# Fitting a minibinder to a Corynebacterium MmcQ/YjbR protein

A phenylalanine sits between a proline and a glycine in one loop of our target, an MmcQ/YjbR family DNA-binding protein from Corynebacterium. The site also includes a few strand residues and a second loop rich in histidine and lysine. A 90-residue minibinder faces it with its second and third helices. Every structure and binding effect here is computed rather than measured, and may be mistaken.

Target sequence: MSDTAPVFSHARSAALELPGAELTHPFGPAWDVWKVRGKVFALLTEEAGKPMVIVKSEPLTGETLRAEFPLITPGYHMNKKHWITLVDGLPSNVIWELVTESYRLVIAQLPRHSRPIDPETFGRAKLREKTEE

Starting binder: DRREAERLIRAFEDFLERFKRALGDEDKDLGEMVEDDEEGLEKLKGMDLTARQYLAYFDFFIDDLLDDVRNEELRRLPYDVRERLRAILQ

Modelled complex:
Amino acid sequence: MSDTAPVFSHARSAALELPGAELTHPFGPAWDVWKVRGKVFALLTEEAGKPMVIVKSEPLTGETLRAEFPLITPGYHMNKKHWITLVDGLPSNVIWELVTESYRLVIAQLPRHSRPIDPETFGRAKLREKTEE
Amino acid sequence: DRREAERLIRAFEDFLERFKRALGDEDKDLGEMVEDDEEGLEKLKGMDLTARQYLAYFDFFIDDLLDDVRNEELRRLPYDVRERLRAILQ
Repeated sequence: MSDTAPVFSHARSAALELPGAELTHPFGPAWDVWKVRGKVFALLTEEAGKPMVIVKSEPLTGETLRAEFPLITPGYHMNKKHWITLVDGLPSNVIWELVTESYRLVIAQLPRHSRPIDPETFGRAKLREKTEE
Repeated sequence: DRREAERLIRAFEDFLERFKRALGDEDKDLGEMVEDDEEGLEKLKGMDLTARQYLAYFDFFIDDLLDDVRNEELRRLPYDVRERLRAILQ
């Protein structure tokens, strides 16, 4: 698997900043699988040399994203309601935001005591600081 | 090995069929998720995975399905198949 594609670089960088995120290879070397507390939130793989990053999204959000960004397609090898595929050509901030959002969705489904960080306040601490003046 | 992989595949196919029957037409979103899992399984068969790799994929599909299943009686089927799949590999 190529590890120089921009979509991979952005996704890996985003995942590395997420508390408790671990890189695993449960499907073999062709897939990088990012987990938090055993649950998958991002998958990196190639098909016919085309890099793909697959992340979880809310179903309605996923529909809106695909309408706004033609490069975002349904999940590869996953159910199409909850998973979307990101490819090269997307803005880097979109890739970062969607990897982070997938992580937030996944940790929100964990038992509260197992969550590495609060999904309601993660990323919102800076927004709170601005509004608490 | 390949025999274990075939047993895992058959067990997961049986689960999907049983779950789809138990679900009926009452939840279209879950029905579509099962259909997506059936499609995903067919693609995985073309990849010639090891038994442990199949188990990892099936465990992922089961987790994803369980996140959406709210009916306690329906939830028993995914838990039961997960246990059966793990027993095939010990």

Each mutant is made from the best design so far and compared with it.

## Around the target's Phe27 and Trp31

Problem: The binder's Gln53, on helix 3, rests against the target's Phe27 and hydrogen-bonds to its backbone. Is leucine in place of Gln53 predicted to be an improvement?

Solution: No, it is a step backward, and the model cannot place the binder with confidence. Leucine has no polar tip to offer the loop's backbone, which may be the cost.

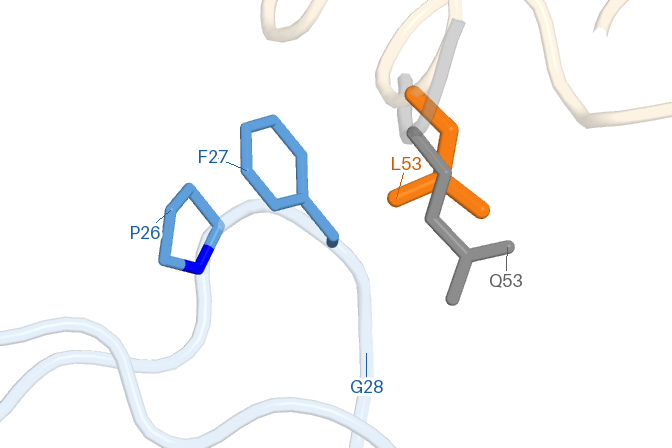
Leucine in place of Gln53 (old side chain gray, new one orange), near the target's Pro26, Phe27 and Gly28 (blue). Only one of the repeated predictions is pictured each time, with dashes for its possible hydrogen bonds; only those that persist from model to model count as bonds in the text.

Problem: The binder's Tyr57, one turn along, touches the target's Phe27 and hydrogen-bonds to Trp31. Should we expect phenylalanine in place of Tyr57 to leave binding intact, or alter it?

Solution: Alter it for the better, by prediction, so Phe57 is carried forward. Its ring lies against both Phe27 and Trp31. The binder's Met47 now reaches Trp31 too, while Gln53 loses its backbone hydrogen bond. This aromatic patch seems to prefer a nonpolar partner to a hydroxyl.

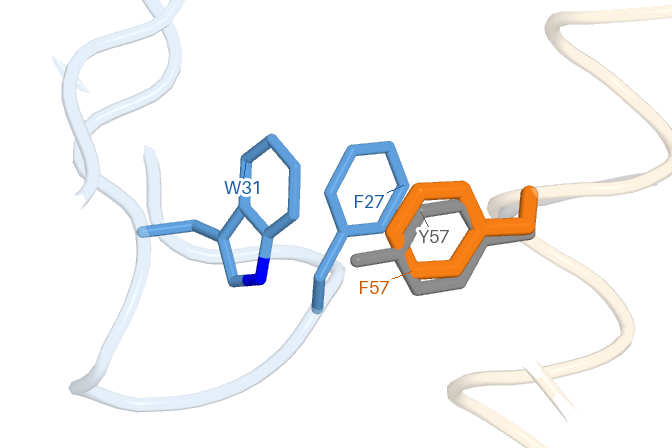
Phenylalanine in place of Tyr57, with the target's Phe27 and Trp31.

Problem: The binder's Leu44, on helix 2, only grazes the target's His77. Where does a mutant with tyrosine in place of Leu44 stand?

Solution: Far behind in predicted binding, with no reliable docking. A large ring may not fit here, or may disturb the binder's own packing.

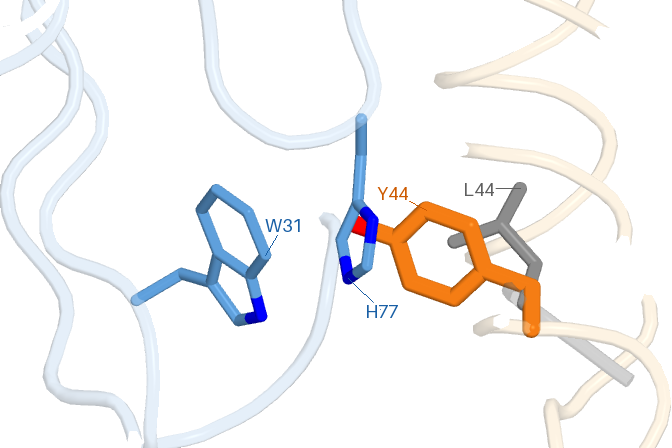
Tyrosine in place of Leu44, laid onto the earlier design's pose, with the target's Trp31 and His77.

Problem: The binder's Phe57 meets the target's Phe27 and Trp31. With isoleucine in place of Phe57, is predicted binding stronger or weaker?

Solution: Neither; it is about equal, and Phe57 stays. Isoleucine still touches Phe27, though both it and the binder's Met47 are out of contact with Trp31. Being nonpolar appears to matter more here than being aromatic.

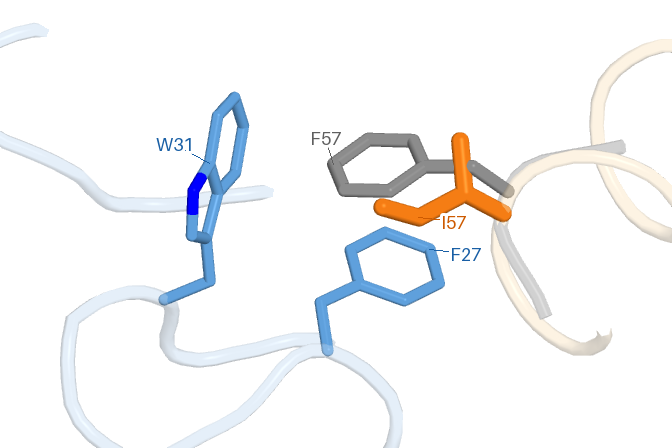
Isoleucine in place of Phe57, with the target's Phe27 and Trp31.

Problem: The binder's Gln53 still leans on the target's Phe27. Does arginine in place of Gln53 improve predicted binding?

Solution: No, it is a large step backward, and the binder's placement becomes uncertain. A long, positive side chain may sit poorly against this loop.

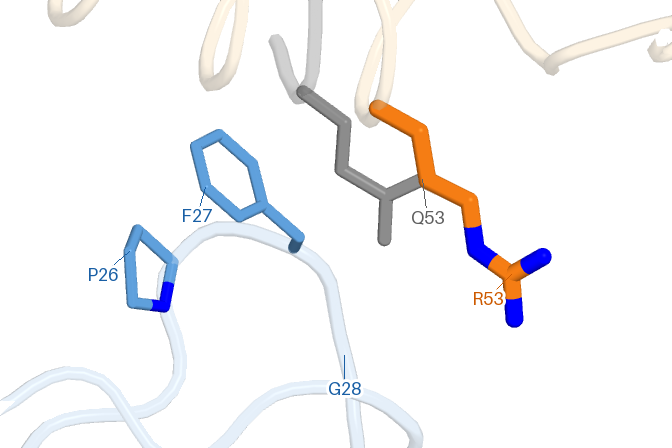
Arginine in place of Gln53, with the target's Pro26, Phe27 and Gly28.

## The target's Trp83, His77 and their neighbours

Problem: The binder's Gln53 touches the target's Phe27. Its Asp64, also on helix 3, forms a salt bridge with the target's Lys56, hydrogen-bonds to Asn79 and Trp83, and rests on the Trp83 ring. Should we expect glutamate in place of both Gln53 and Asp64 to alter binding?

Solution: Yes, the prediction shifts for the better, and both changes are kept. Glu53 touches Gly28 as well as Phe27. Glu64 keeps Lys56 and Trp83 but lets go of Asn79. Added negative charge may suit this lysine-rich site, or the longer acid at 64 may fit more easily; neither change can be credited alone.

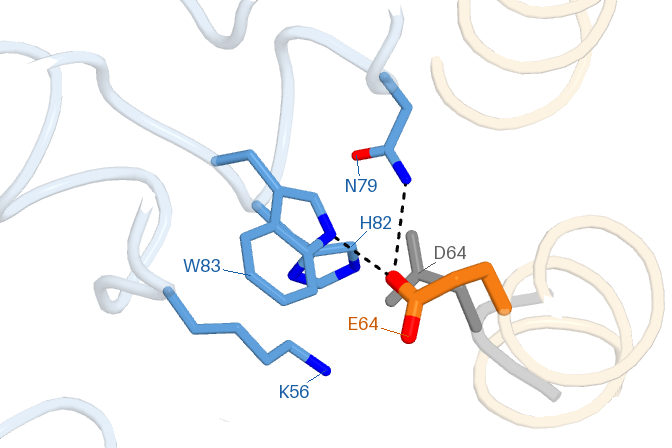
Glutamate in place of Asp64, with the target's Lys56, Asn79, His82 and Trp83.

Problem: The binder's Asp29, on helix 2, pairs with the target's Lys81. Its Phe60, on helix 3, nestles among the target's Phe27, Val40, Met78 and Trp83. Where do asparagine in place of Asp29 and valine in place of Phe60 leave the design?

Solution: Far behind by prediction, without a dependable model of the complex. Valine probably leaves the hydrophobic pocket underfilled, and asparagine cannot form a salt bridge. Either or both could be responsible.

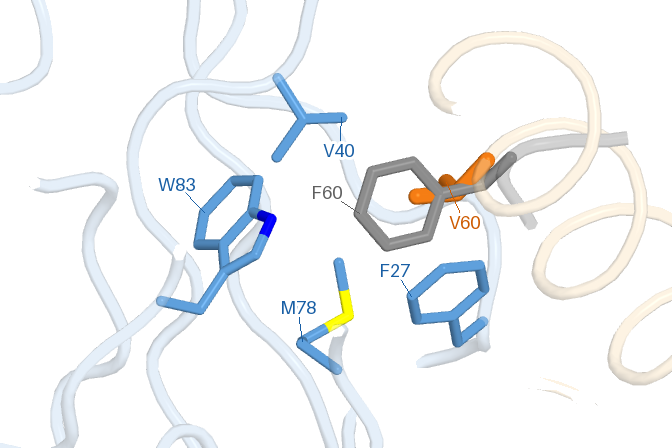
Valine in place of Phe60, with the target's Phe27, Val40, Met78 and Trp83.

Problem: The binder's Met47, in a loop after helix 2, touches the target's Trp31. Is predicted binding stronger or weaker with glutamate in place of Met47?

Solution: Stronger, and Glu47 is carried forward. It leaves Trp31 and hydrogen-bonds to the target's His77. A carboxylate is a good partner for a histidine ring, and this pairing seems worth more than the nonpolar contact it replaces.

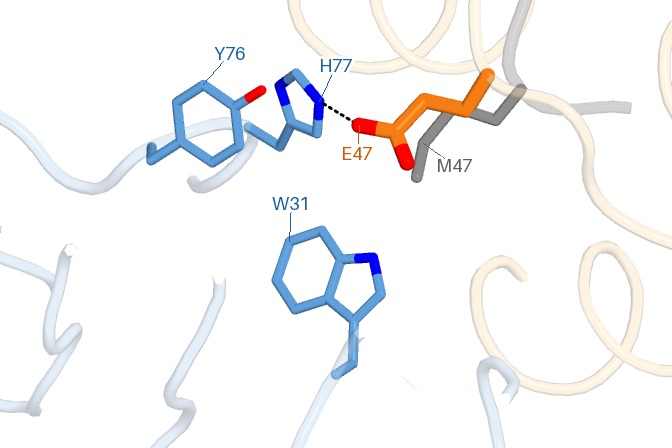
Glutamate in place of Met47, with the target's Trp31, Tyr76 and His77.

Problem: The binder's Lys43, on helix 2, lies against the target's His77, and its Phe60 occupies the hydrophobic pocket. Are methionine in place of Lys43 and tyrosine in place of Phe60 together a predicted improvement?

Solution: No, they are a large step backward. Met43 touches the target's Tyr76 and His77. Tyr60 keeps Val40, Met78 and Trp83, even hydrogen-bonding to the last, but loses Phe27. The hydroxyl may displace the ring in its pocket, though the loss of Lys43 could share the blame.

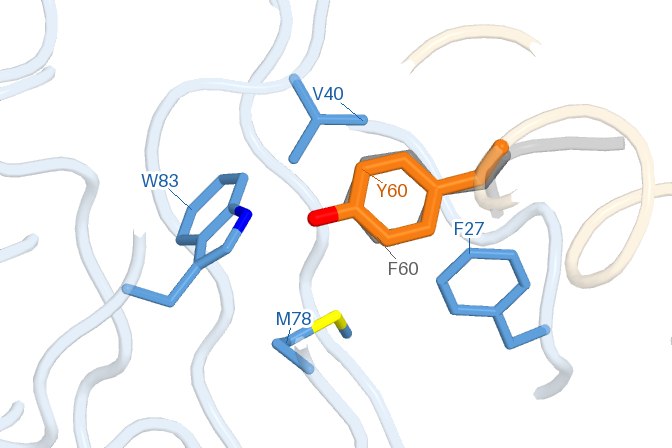
Tyrosine in place of Phe60, with the target's Phe27, Val40, Met78 and Trp83.

Problem: The binder's Phe61, on helix 3, just brushes the target's His77 and Met78. Should we expect tyrosine in place of Phe61 to leave binding intact?

Solution: Yes, predicted binding is essentially intact, and Phe61 stays. The hydroxyl bonds to the His77 backbone, and the binder's Glu64 bonds to the target's Asn79. Such bonds may do little more than replace bonds to water.

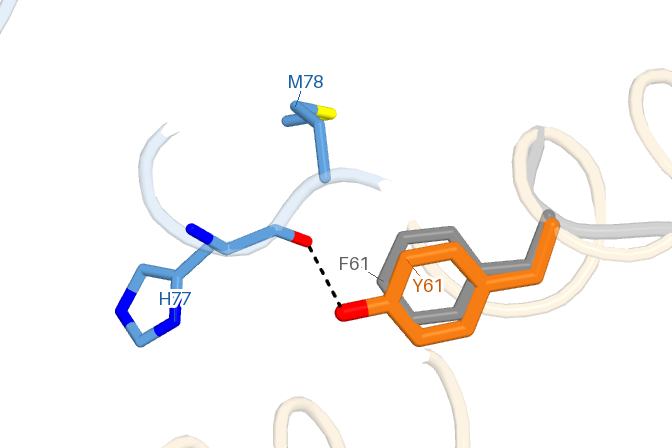
Tyrosine in place of Phe61, with the target's His77 and Met78.

## Along the target's loop from Tyr76 to His82

Problem: The binder's Asp68, on helix 3, forms a salt bridge with the target's Lys81 and sits against His82, hydrogen-bonding to it. Where does glutamine in place of Asp68 stand?

Solution: Behind the best design so far in predicted binding. Glutamine still touches His82, but the salt bridge and hydrogen bond are gone, and the binder's Met33 slips away from Lys81 and His82. The binder's Asp67 gains a bridge to the target's Lys56, apparently too little to replace a short acid at 68.

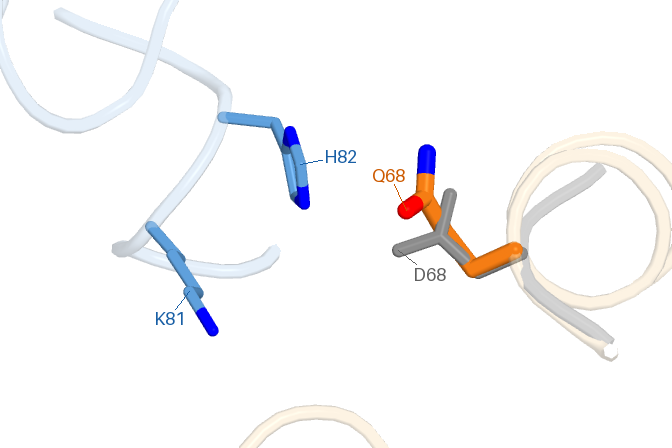
Glutamine in place of Asp68, with the target's Lys81 and His82.

Problem: The binder's Lys43 runs alongside the target's His77. With isoleucine in place of Lys43, is predicted binding stronger or weaker?

Solution: Weaker. Isoleucine still touches His77, but the binder's Leu44 no longer does. A flexible, polar side chain may suit this edge better than a nonpolar one.

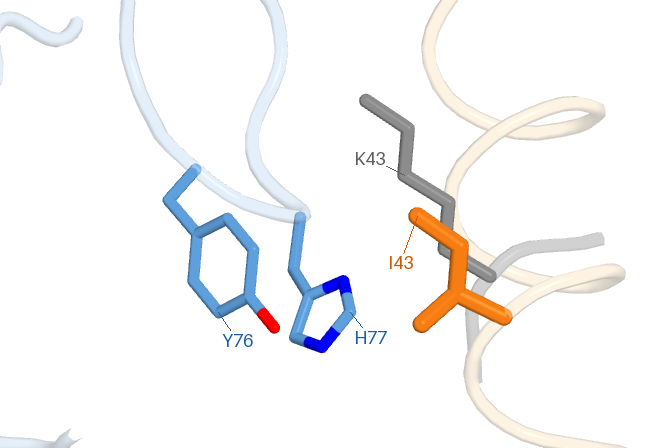
Isoleucine in place of Lys43, with the target's Tyr76 and His77.

Problem: The binder's Glu42, on helix 2, makes no lasting contact with the target. Is arginine in place of Glu42 predicted to be an improvement?

Solution: No, it is on par, and Glu42 stays. Arginine finds no partner on the target either, which probably explains why reversing the charge is tolerated. Nearby, the target's Lys80 trades the binder's Glu39 for Glu32, and the binder's Met33 loses touch with Lys81.

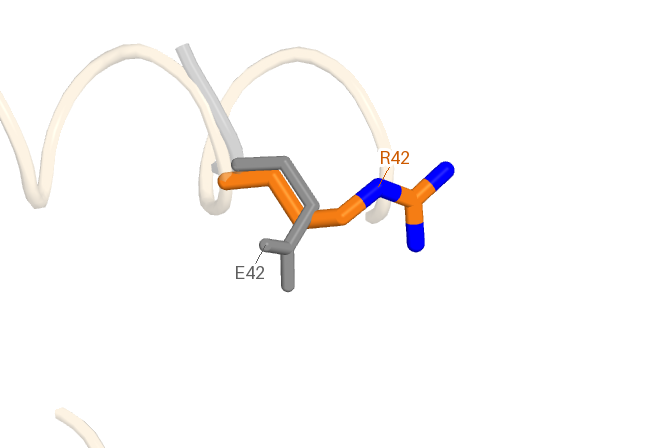
Arginine in place of Glu42, with no target residue close enough to be drawn.

Problem: The binder's Phe61 has only glancing contact with the target's His77 and Met78. Should we expect serine in place of Phe61 to leave binding intact, or alter it?

Solution: Alter it for the worse, the model says. Serine does not hold contact with the target, although the binder's Gly40 backbone bonds to His77 and its Glu64 to Asn79. Since tyrosine is tolerated here, the ring's bulk may support the binder's own structure.

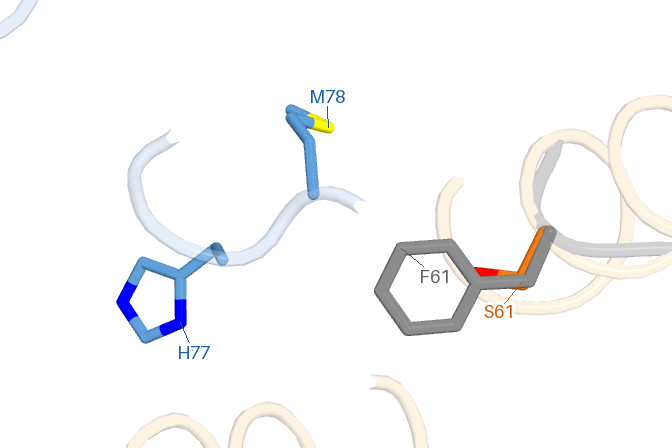
Serine in place of Phe61, with the target's His77 and Met78.

Problem: In the best design so far, the binder's Leu44 rests against the target's His77. Where does asparagine in place of Leu44 stand?

Solution: Far behind in predicted binding, and the model settles on no trustworthy arrangement. With both a larger ring and a small polar group faring badly, this spot probably needs leucine's size and nonpolar character.

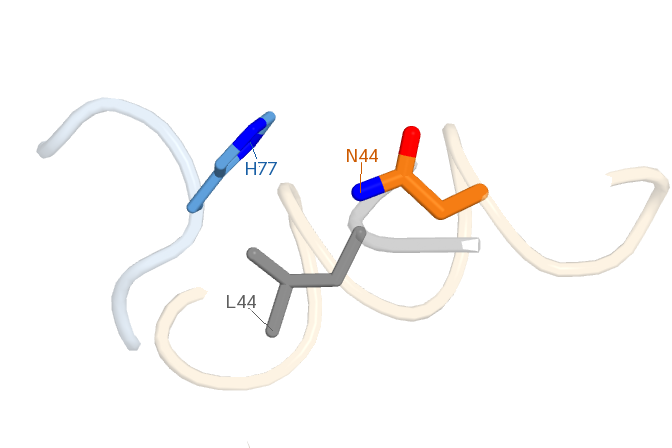
Asparagine in place of Leu44, laid onto the earlier design's pose, with the target's His77.

Problem: The binder's Phe57 contacts the target's Phe27 and Trp31, now with glutamates at binder positions 47, 53 and 64. Is predicted binding stronger or weaker with tyrosine in place of Phe57?

Solution: Weaker. Tyrosine keeps Phe27, loses Trp31 and bonds to the target's His77 backbone. Isoleucine gives up Trp31 at no evident cost, so the hydroxyl is the likelier problem, even when it finds a partner.

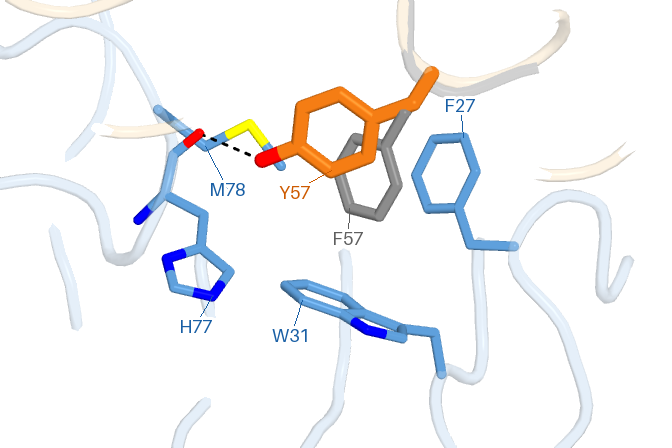
Tyrosine in place of Phe57, with the target's Phe27, Trp31, His77 and Met78.

Problem: The binder's Asp36, on helix 2, tucks against the target's Asn79 and Lys80, with a hydrogen bond to the Lys80 backbone and a salt bridge to its side chain. Does glutamate in place of Asp36 improve predicted binding?

Solution: No, it is a large step backward. Glutamate keeps the Lys80 interactions but loses Asn79, and the binder's Leu44 parts from the target's His77, while its Asp67 gains the target's Lys56. The extra carbon may push helix 2 away from the loop, though the contacts only partly explain so large a drop.

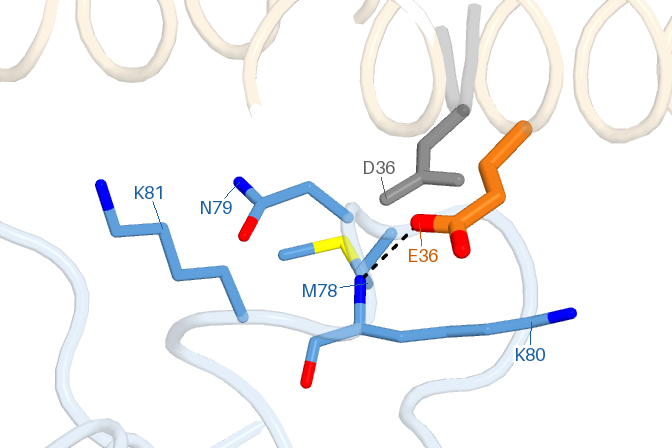
Glutamate in place of Asp36, with the target's Met78, Asn79, Lys80 and Lys81.

Problem: The binder's Glu35, on helix 2, has no regular partner on the target, and its Phe61 skims the target's His77 and Met78. Should we expect lysine in place of Glu35 and tyrosine in place of Phe61 to alter binding?

Solution: No, predicted binding holds about level, and neither change is kept. Lys35 stays clear of the target, Tyr61 again bonds to the His77 backbone, and the binder's Leu44 loses His77. Tyr61 alone is also neutral, so the charge at 35 seems to matter little.

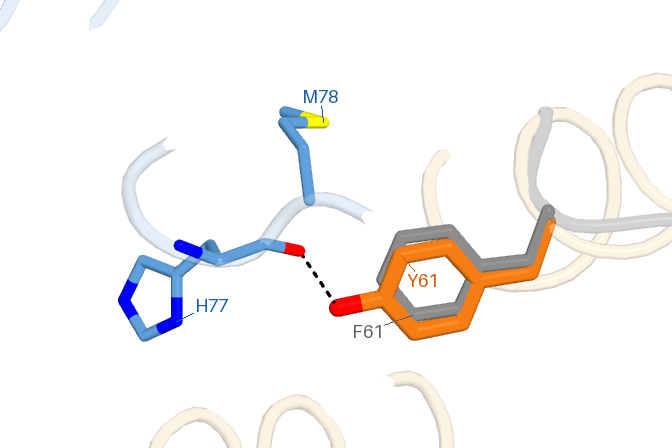
Tyrosine in place of Phe61, with the target's His77 and Met78.

Problem: The binder's Lys43 and Leu44 both lie against the target's His77. Where does the design stand with isoleucine in place of each?

Solution: Far behind by prediction, with no convincing placement on the target. Ile43 alone costs less, so Ile44 probably adds to the damage. Isoleucine matches leucine in size but branches closer to the backbone, suggesting that shape matters here too.

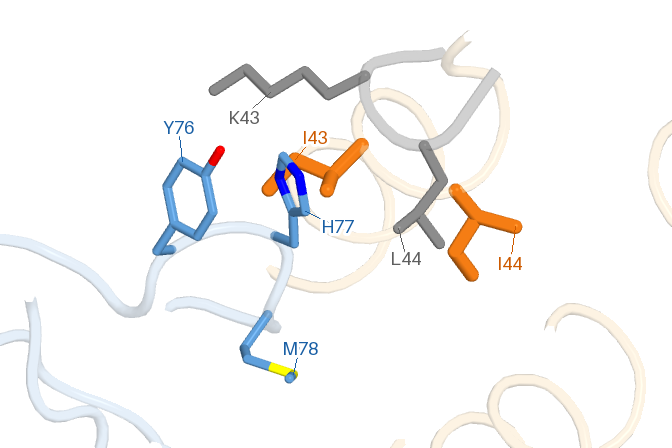
Isoleucine in place of Lys43 and Leu44, laid onto the earlier design's pose, with the target's Tyr76, His77 and Met78.

## The whole interface

The best design overall has glutamate in place of Met47, Gln53 and Asp64, and phenylalanine in place of Tyr57. It is predicted to bind far better than the starting binder, and its interface is modelled with confidence.

Final binder: DRREAERLIRAFEDFLERFKRALGDEDKDLGEMVEDDEEGLEKLKGEDLTAREYLAFFDFFIDELLDDVRNEELRRLPYDVRERLRAILQ

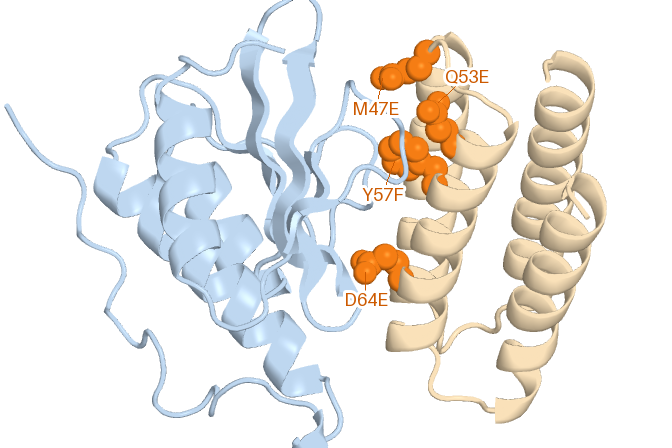
The final complex, with the target pale blue, the binder pale orange and the side chains that differ from the start as orange spheres.

The predictions favor a nonpolar centre on the binder's third helix. Phe60 sits among the target's Phe27, Val40, Met78 and Trp83; valine and tyrosine both fare badly there, though each comes with another change. Beside the target's Phe27, binder position 57 does best with phenylalanine or isoleucine, and position 61 needs bulk, supplied by phenylalanine or tyrosine.

Around that centre, the predictions favor acids on the binder facing the target's lysines and histidines. Asp36 meets Lys80, Asp68 meets Lys81 and His82, Glu47 meets His77, and Glu64 meets Lys56 and Trp83. Glu53, favored as a pair with Glu64, lies against Phe27 and Gly28. Beside the target's His77, the binder's Lys43 and Leu44 are best retained, while positions 35 and 42, away from the target, tolerate reversed charges.

The predictions argue against leucine or arginine at binder position 53, a hydroxyl at 57, a longer acid at 36, a neutral amide at 68, isoleucine at 43, and a change of size, polarity or branching at 44. They also caution against trusting a new hydrogen bond by itself, since level and weaker mutants gain them too.